The binder covers a patch of helices, and the loop beside them, on a YqcC family protein from Alteromonas. This surface mixes aromatic rings and prolines with acidic and basic side chains.

Target sequence: MVNQVYQDMASAIETLVLLMDNEGLWPSTNSTDAEPSETALRSQVPFALDTMGFESWLAYVFIPKMKHILSAQMPIPSMSITPAAEQYFTQAPPAILDQLKTIDGLSSKANLNE

The starting binder is a nanobody (VHH): DVQLQASGGGSVQAGGSLRLSCVASQNLSLFTFMGWYRQVPGSQRERVALIKVRRTDYAGSVEGRFTISRDNAKNSIYLQMNNLKPEDSAVYYCRAFFLGYYWGQGTQVTVSS

Predicted structure:
């Protein structure tokens, strides 16, 4: 039971990563790229909006946390990321918004199946 | 929690090759960024090669000579260094990102003329 939701979420996270890379939204590491500092990663502001863009929050905060949760079989938290993406993710590609909706839905499903 | 163990350094003549290895204490699928950096005494660490999602990224000075790769079964990333030059002499560090930045200890590469 728990295994299937974890498998579905793991696939959804991997799809999000691939979609972001395909759209050129996965962070680059060229000489002009700003990697978040350790302090920026510890922002207490929702979605780290005071220290990084929404794309960076996905790549450096959200996705790594989800990978950890899934690998350690920790409880999947209830989440609602899509509204923030619609507000802060300027010109977000529709495919990425759809994937975030899928992820939100899976988190809801995981918490109904407790 | 992440430990990175780098190895494979050594001394080689110009034109030679070395292969660096970095073994992680965690499954490589957890890392969103992995790569190799190097440092010459008195300078900042500089990026050498990085693995991103479906792409690799190289410093201009090593492009065409160095190749980064990964082996998920061995929890390892590698740096194949060909056609080595004296200016490639440095301490090489592997780096990974998993809920923060993690560094391996350095491995010395020395290229003599």
């Amino acid at each position: 039971m728990v295994n299937q939701v974890y498998q579905d979420m793991a696939s959804a996270i991997e799809t999000l990563v691939l979609l972001m890379d395909n759209e050129g939204l996965w962070p680059s590491t060229n000489s002009t790229d700003a990697e978040p500092s350790e302090t920026a990663l510890r922002s207490q502001v929702p979605f780290a909006l005071d220290t990084m863009g929404f794309e960076s929050w996905l790549a450096y905060v959200f996705i790594p946390k989800m990978k950890h949760i899934l690998s350690a079989q920790m409880p999947i938290p209830s989440m609602s990321i899509t509204p923030a993406a619609e507000q802060y993710f300027t010109q977000a590609p529709p495919a990425i918004l759809d994937q975030l909706k899928t992820i939100d839905g899976l988190s809801s499903k995981a918490n109904l199946n407790e | 929690d992440v430990q990175l163990q780098a190895s494979g350094g050594g001394s080689v003549q110009a034109g030679g090759s070395l292969r660096l290895s970095c073994v992680a204490s965690q499954n490589l699928s957890l890392f969103t960024f992995m790569g190799w950096y190097r440092q010459v005494p008195g300078s900042q660490r500089e990026r050498v090669a990085l693995i991103k999602v479906r792409r690799t990224d190289y410093a201009g000075s090593v492009e065409g000579r160095f190749t980064i790769s990964r082996d998920n079964a061995k929890n390892s990333i590698y740096l194949q260094m060909n056609n080595l030059k004296p200016e490639d002499s440095a301490v090489y560090y592997c780096r990974a990102f998993f809920l923060g930045y993690y560094w391996g200890q350095g491995t010395q590469v020395t290229v003599s003329s």

Numbering runs sequentially along each chain, not by an antibody scheme. All structures here are models, and every effect on binding is predicted from them rather than measured. Mutations are always in the binder, and each design is made from and compared with the baseline, the best design so far.

## Design 1

Problem: In the binder's CDR3, L99 rests against target P64, K65 and H68. Binder Y101 touches target E35, P36 and L41 and hydrogen-bonds to the backbone at P36 and E38. Determine whether predicted binding rises after L99I+Y101N.

Solution: No, it falls sharply, and no reliable pose emerges. Isoleucine branches closer to the backbone and asparagine lacks tyrosine's reach, so either could spoil the fit.

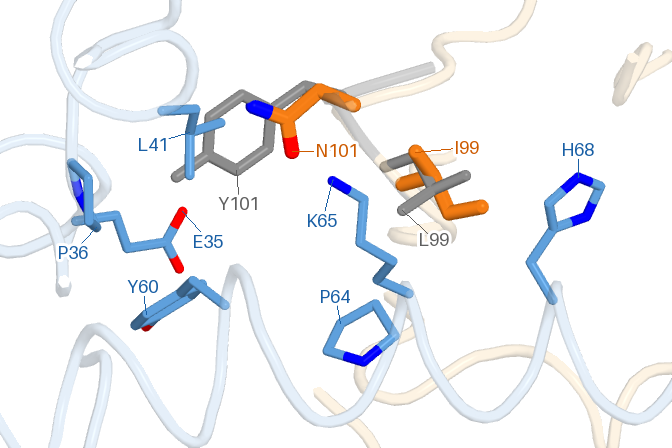
L99I+Y101N near target E35, P36, P64 and H68, with old side chains gray, new ones orange and target residues blue. The close-ups each come from a single predicted structure, whose polar contacts are dashed; some don't hold up in repeat predictions, and the text doesn't count them.

## Design 2

Problem: Binder F33, in CDR1, meets target W26, P27 and Y60, while binder Y101 lies along target E35, P36 and L41. Could F33E+Y101S give a tighter predicted hold?

Solution: No, a far looser hold, with no dependable placement. Both rings disappear and a charge arrives beside nonpolar surface, though their separate costs are unknown.

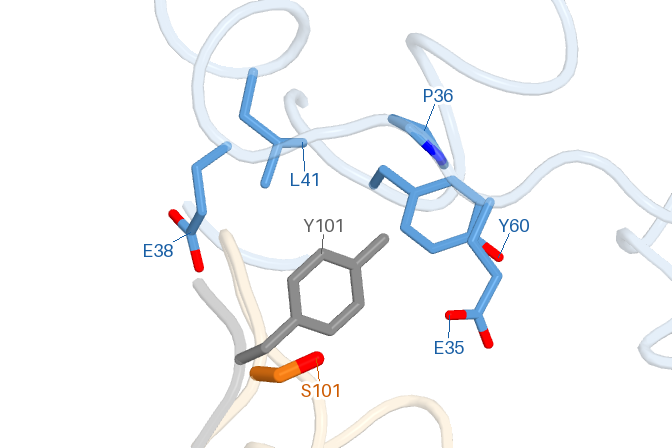
Y101S, overlaid on the baseline pose, near target E35, P36 and L41.

## Design 3

Problem: Binder L99 sits against the target helix bearing P64, K65 and H68. Predicted verdict on L99Y?

Solution: Strongly detrimental. The model cannot settle on a pose. The site probably suits leucine's shape and accommodates a long, rigid ring poorly.

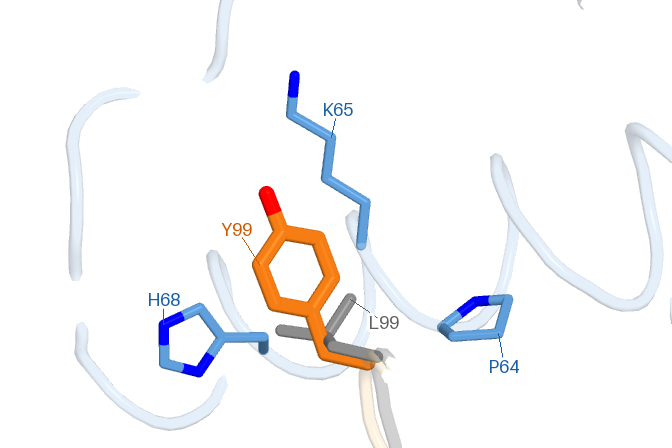
L99Y beside target P64, K65 and H68.

## Design 4

Problem: Binder Y101 covers target E35, P36 and L41, and its hydroxyl bonds to the P36 backbone. Determine whether predicted binding rises after Y101T.

Solution: No, it falls, and the pose becomes uncertain. Threonine keeps a hydroxyl, but probably holds it too close to its own backbone to reach the target loop.

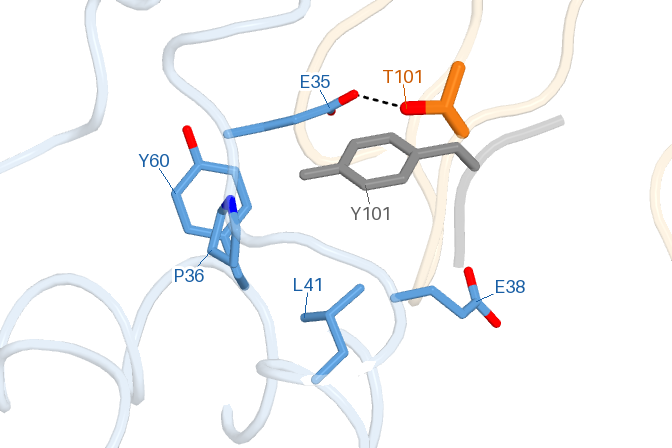
Y101T near target E35, P36 and L41.

## Design 5

Problem: Binder T32, in CDR1, contacts target W26, P64 and K67. Binder F98, in CDR3, leans on target H68. Could T32V+F98Q give a tighter predicted hold?

Solution: No, a looser hold. Binder V32 keeps target W26 and P64 but loses K67, and binder Q98 only grazes target P64 and H68. Binder Y101 gains contact with target E38, while binder L30, L50 and V53 each give up a contact. Poorer packing may explain the decline, but neither mutation is isolated.

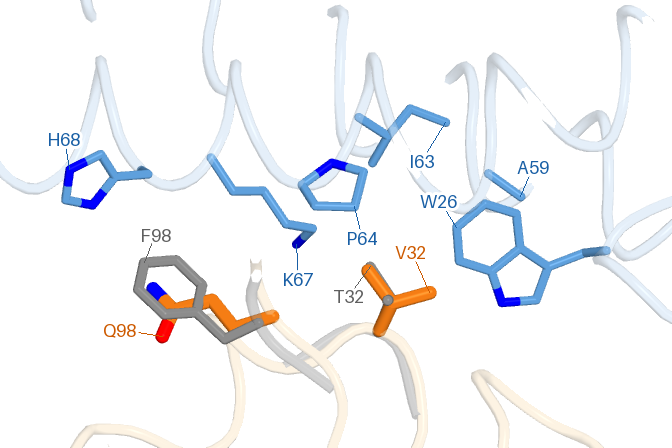
T32V+F98Q near target W26, P64, K67 and H68.

## Design 6

Problem: Binder T32 contacts target W26, P64 and K67. In the binder's CDR2, L50 touches target T29 and D57 just brushes target N30. Predicted verdict on T32G+L50I+D57Q?

Solution: Strongly detrimental, with no trustworthy pose. Glycine removes a contacting side chain and may loosen CDR1, although the other mutations could contribute.

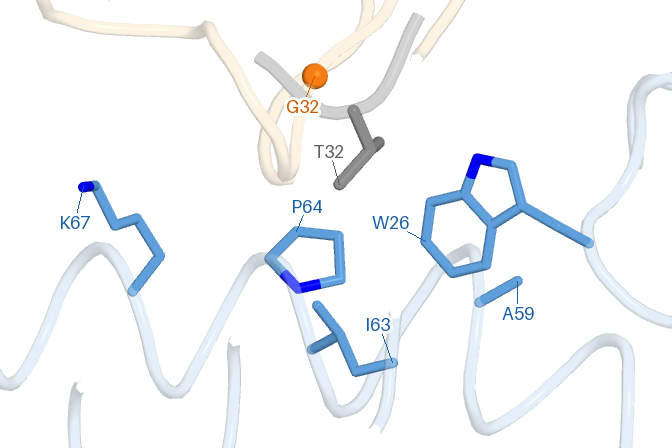
T32G near target W26, P64 and K67.

## Design 7

Problem: Binder Y101 lays its ring against target E35, P36 and L41 and bonds to the P36 backbone. Determine whether predicted binding rises after Y101F.

Solution: No, it falls steeply, and the binder has no clear placement. Only the hydroxyl is removed, which suggests that this position needs a hydrogen-bond donor as well as reach.

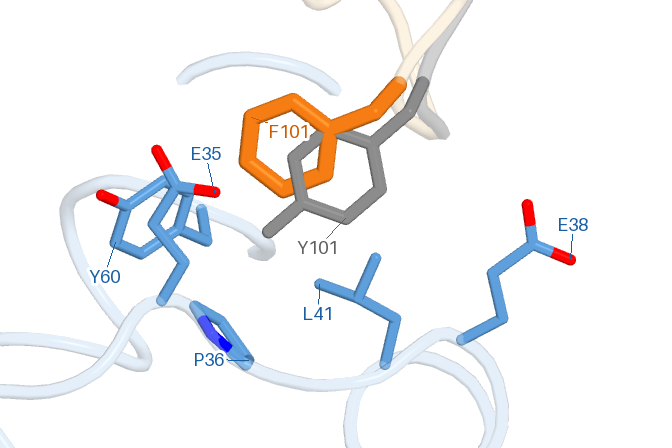
Y101F near target E35, P36 and L41.

## Design 8

Problem: Binder K52, in CDR2, skims target P27 and S28. Binder Y101 touches target E35, P36 and L41, with backbone partners at P36 and E38. Could K52R+Y101R give a tighter predicted hold?

Solution: Yes, a tighter hold, and this becomes the baseline. Binder R52 settles against target S28, and binder R101 trades the tyrosine contacts for a salt bridge with target E35. Binder T32 leaves target K67, meets Y60 and gains hydrogen bonds with W26 and the A59 backbone, while binder F33 leaves target W26 and Y60. Arginine's length and donor groups plausibly suit the acidic loop, but the credit cannot be divided between the mutations.

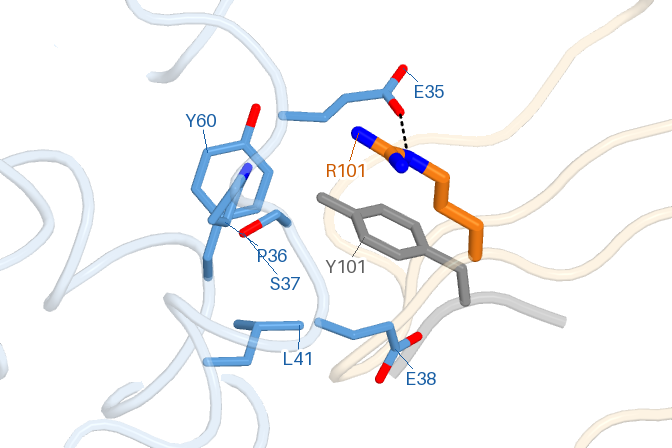
Y101R near target E35, P36 and E38.

## Design 9

Problem: In the binder's CDR2, R54 lies against target L18, and D57 has no lasting partner. Predicted verdict on R54N+D57E?

Solution: Strongly detrimental, leaving the pose unresolved. Asparagine lacks the long hydrocarbon stem with which arginine can cover a leucine, but this pair alone cannot assign the loss.

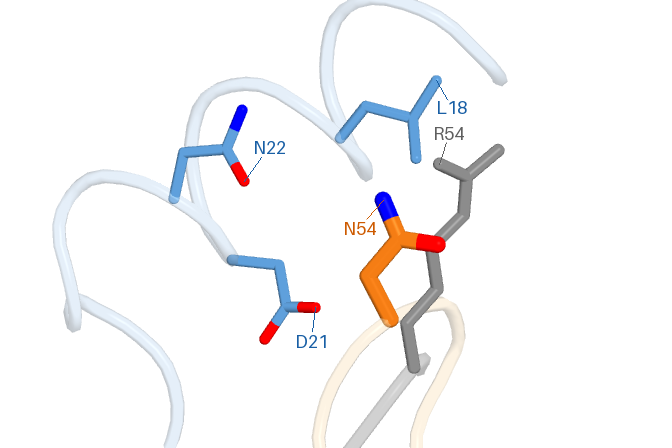
R54N near target L18, D21 and N22.

## Design 10

Problem: Binder S29, in CDR1, hydrogen-bonds through its backbone to target K67. Binder R101 pairs with target E35. Determine whether predicted binding rises after S29F+R101D.

Solution: No, it falls heavily, and no credible pose remains. Aspartate likely turns attraction to target E35 into repulsion, and the bulky phenylalanine may also disturb CDR1.

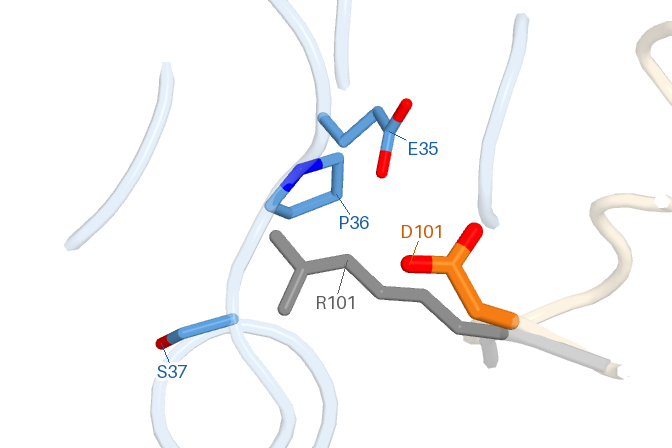
R101D, overlaid on the baseline pose, near target E35, P36 and S37.

## Design 11

Problem: Binder L30, in CDR1, touches target K67, and binder R54 covers target L18. Could L30Y+R54N give a tighter predicted hold?

Solution: No, a much looser hold, without a reliable pose. R54N also appears in design 9, making it the common suspect and leaving the effect of L30Y open.

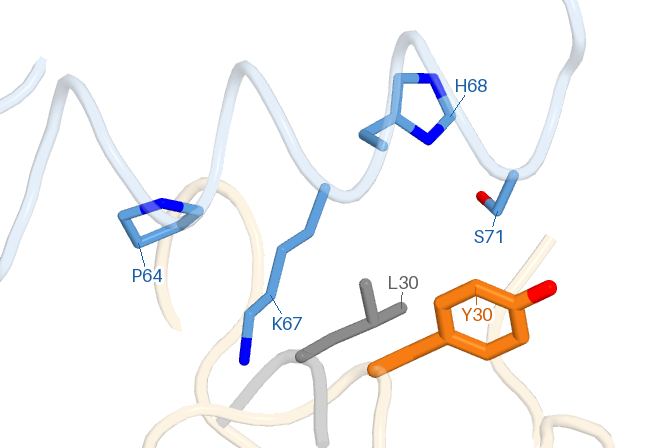
L30Y near target K67, H68 and S71.

## Design 12

Problem: Binder T32 nestles against target W26 and Y60, hydrogen-bonding with W26 and the A59 backbone. Binder L50 touches target T29. Predicted verdict on T32Y+L50Q?

Solution: Detrimental. Binder Y32 bonds to target E14 and K67 and touches V17, W26, I63 and K67, while binder Q50 adds a bond to the target T29 backbone. Binder F33 shifts from target E35 to W26, P27 and Y60. However, threonine's hydrogen bonds vanish and binder F98 loses target H68. The new contacts may come at the cost of a better overall fit.

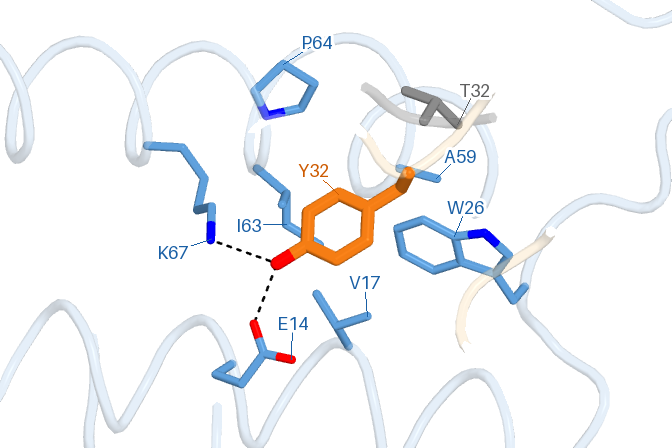
T32Y near target E14, V17, W26 and K67.

## Design 13

Problem: Binder L30 touches target K67, and binder L50 touches target T29. In CDR3, binder F97 spans target E35, P36, L41 and Y60. Determine whether predicted binding rises after L30K+L50S+F97N.

Solution: No, it falls sharply, and the placement is uncertain. Nonpolar side chains all turn polar, with a positive charge arriving near target K67. Losing the ring at binder position 97 may be costly, but it is not tested alone.

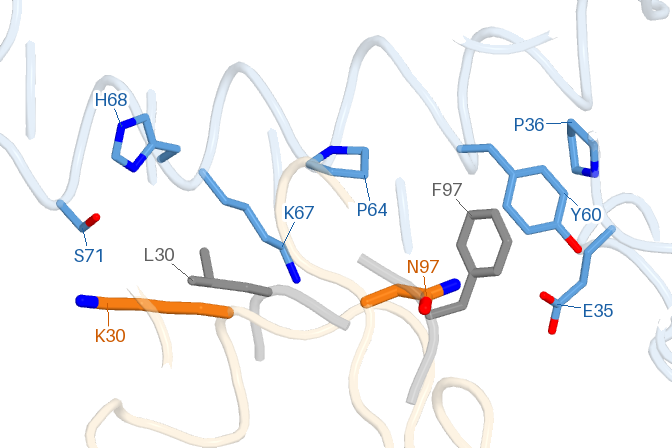
F97N and L30K near target E35, P36, Y60 and K67.

## Design 14

Problem: In the baseline, binder F33 lies against target T29 and E35. Could F33Y give a tighter predicted hold?

Solution: No, a looser hold. Binder Y33 keeps both contacts and hydrogen-bonds to target E35, which binder R101 also presses against, while binder F97 loses target P36. The contacts do not clearly explain the decline, but an added hydrogen bond evidently guarantees no gain.

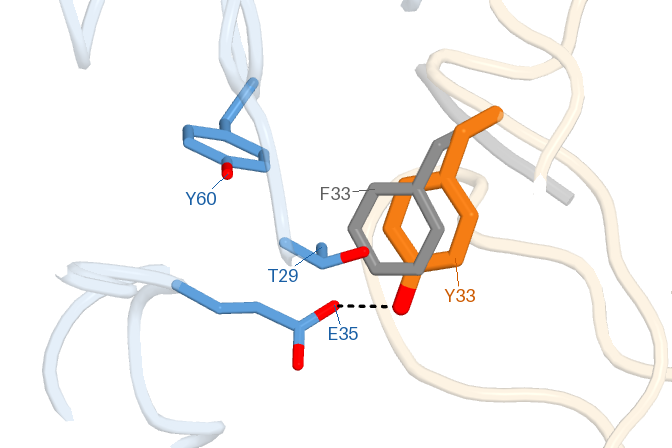
F33Y near target T29, E35 and Y60.

## Design 15

Problem: Binder T32 touches target W26 and Y60 and bonds with W26 and A59. Binder L50 meets target T29. Binder R55, in CDR2, makes a salt bridge with target D21 and bonds to its backbone. Predicted verdict on T32L+L50Y+R55G?

Solution: Strongly detrimental. Binder L32 and Y50 keep the packing, but the hydrogen bonds at position 32 disappear and binder G55 has no lasting partner. Binder R52 also leaves target S28, and binder F33 moves from target E35 to P27. The lost polar anchors are a likely cause, though no mutation is isolated.

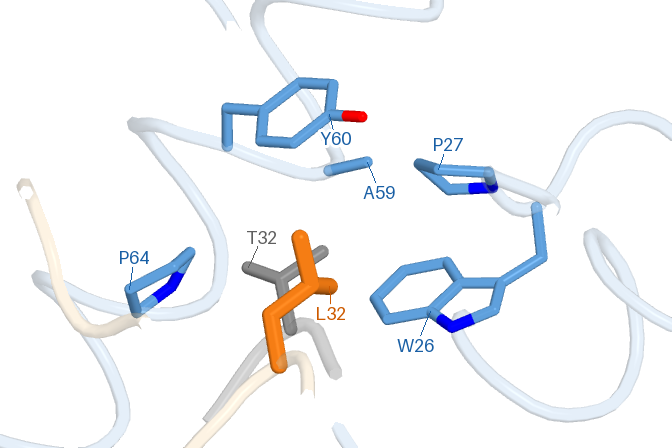
T32L near target W26, A59 and Y60.

## Design 16

Problem: Binder F33 rests on target T29 and E35. Determine whether predicted binding rises after F33N.

Solution: No, it falls steeply, with no dependable pose. Since tyrosine also does worse here, the site seems to prefer a large ring without a polar tip.

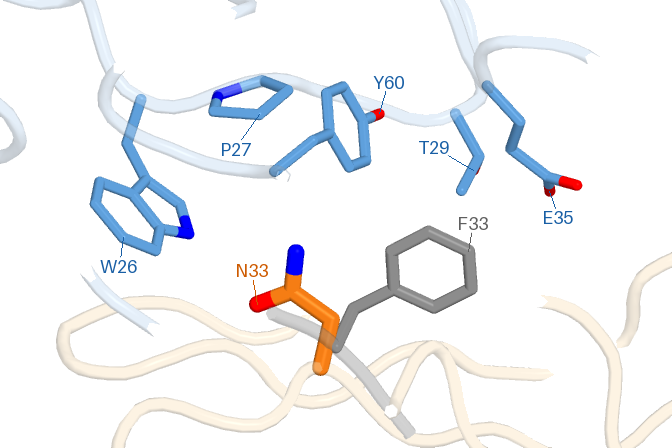
F33N, overlaid on the baseline pose, near target T29, E35 and Y60.

## Design 17

Problem: Binder R54 lies against target L18. Could R54N alone give a tighter predicted hold?

Solution: No, a far looser hold, and the pose is unresolved. Arginine's reach, and perhaps its charge near target D21, appear to matter. This mutation could account for the losses in designs 9 and 11 by itself.

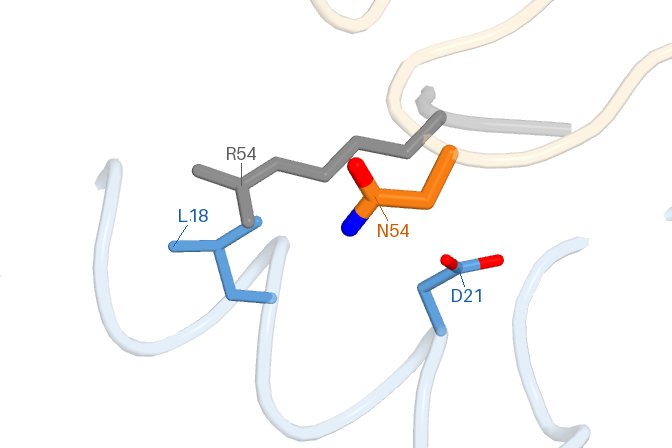
R54N, overlaid on the baseline pose, near target L18 and D21.

## Design 18

Problem: Binder D57 makes no consistent contact with the target. Predicted verdict on D57E?

Solution: Beneficial, and this becomes the baseline. Binder E57 hydrogen-bonds to target T29. One extra methylene probably brings the same charge within reach of the loop, a benefit apparently masked by R54N in design 9.

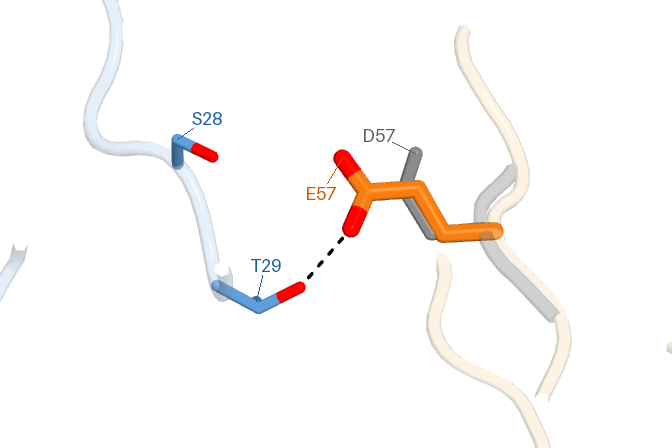
D57E near target S28 and T29.

## Design 19

Problem: Binder L30 touches target K67, binder T56 in CDR2 has no regular partner, and binder R101 makes a salt bridge with target E35. Determine whether predicted binding rises after L30Y+T56S+R101Y.

Solution: Yes, it rises, and all three mutations are kept. Binder Y30 touches target S71, while binder S56 still has no partner. The restored binder Y101 lies against target E35 and P36 and bonds to the P36 backbone. Binder Y37, in the framework, gains a bond to target E35, and binder L99 trades target V61 for H68, while binder F97 loses target E35 and P36. The new bonds may offset the lost salt bridge, but no single mutation can take the credit.

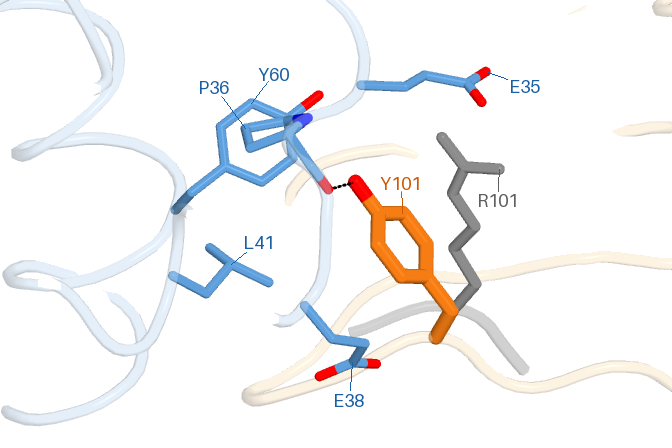
R101Y near target E35, P36 and L41.

## What the target wants

Design 19 is the best overall, with a confidently modelled interface and far better predicted binding than the start. It carries L30Y+K52R+T56S+D57E, with position 101 back at tyrosine.

Final sequence: DVQLQASGGGSVQAGGSLRLSCVASQNLSYFTFMGWYRQVPGSQRERVALIRVRRSEYAGSVEGRFTISRDNAKNSIYLQMNNLKPEDSAVYYCRAFFLGYYWGQGTQVTVSS

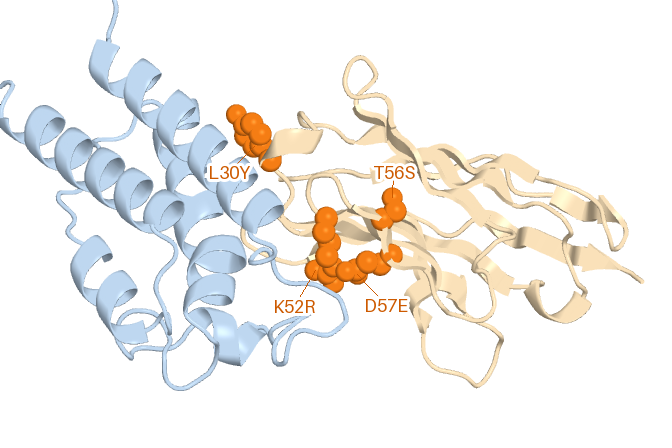
The final complex, with the target pale blue, the binder pale orange and side chains that differ from the start as orange spheres.

The predictions favor nonpolar side chains against the target's helices: binder F33 and F97 at target Y60, and binder F98 and L99 at target P64 and H68. Single mutations support phenylalanine at 33 and leucine at 99. Binder T32, small and able to hydrogen-bond, fits beside target W26 and A59, although its replacements are only tested in combination.

Around this core, the predictions favor long polar side chains. Binder position 101 does best with reach and a hydrogen-bond donor, as in tyrosine or arginine, while binder R95 and Y37 also engage target E35. Binder R54 covers target L18, and binder R55 pairs with target D21. Binder R52 and E57 reach the target loop from P27 to T29, with D57E the only gain shown in isolation.

The predictions argue against short side chains or phenylalanine at binder position 101, asparagine at 33 or 54, and tyrosine at 33 or 99. Even one hydroxyl, added or removed, can weaken the modelled interface.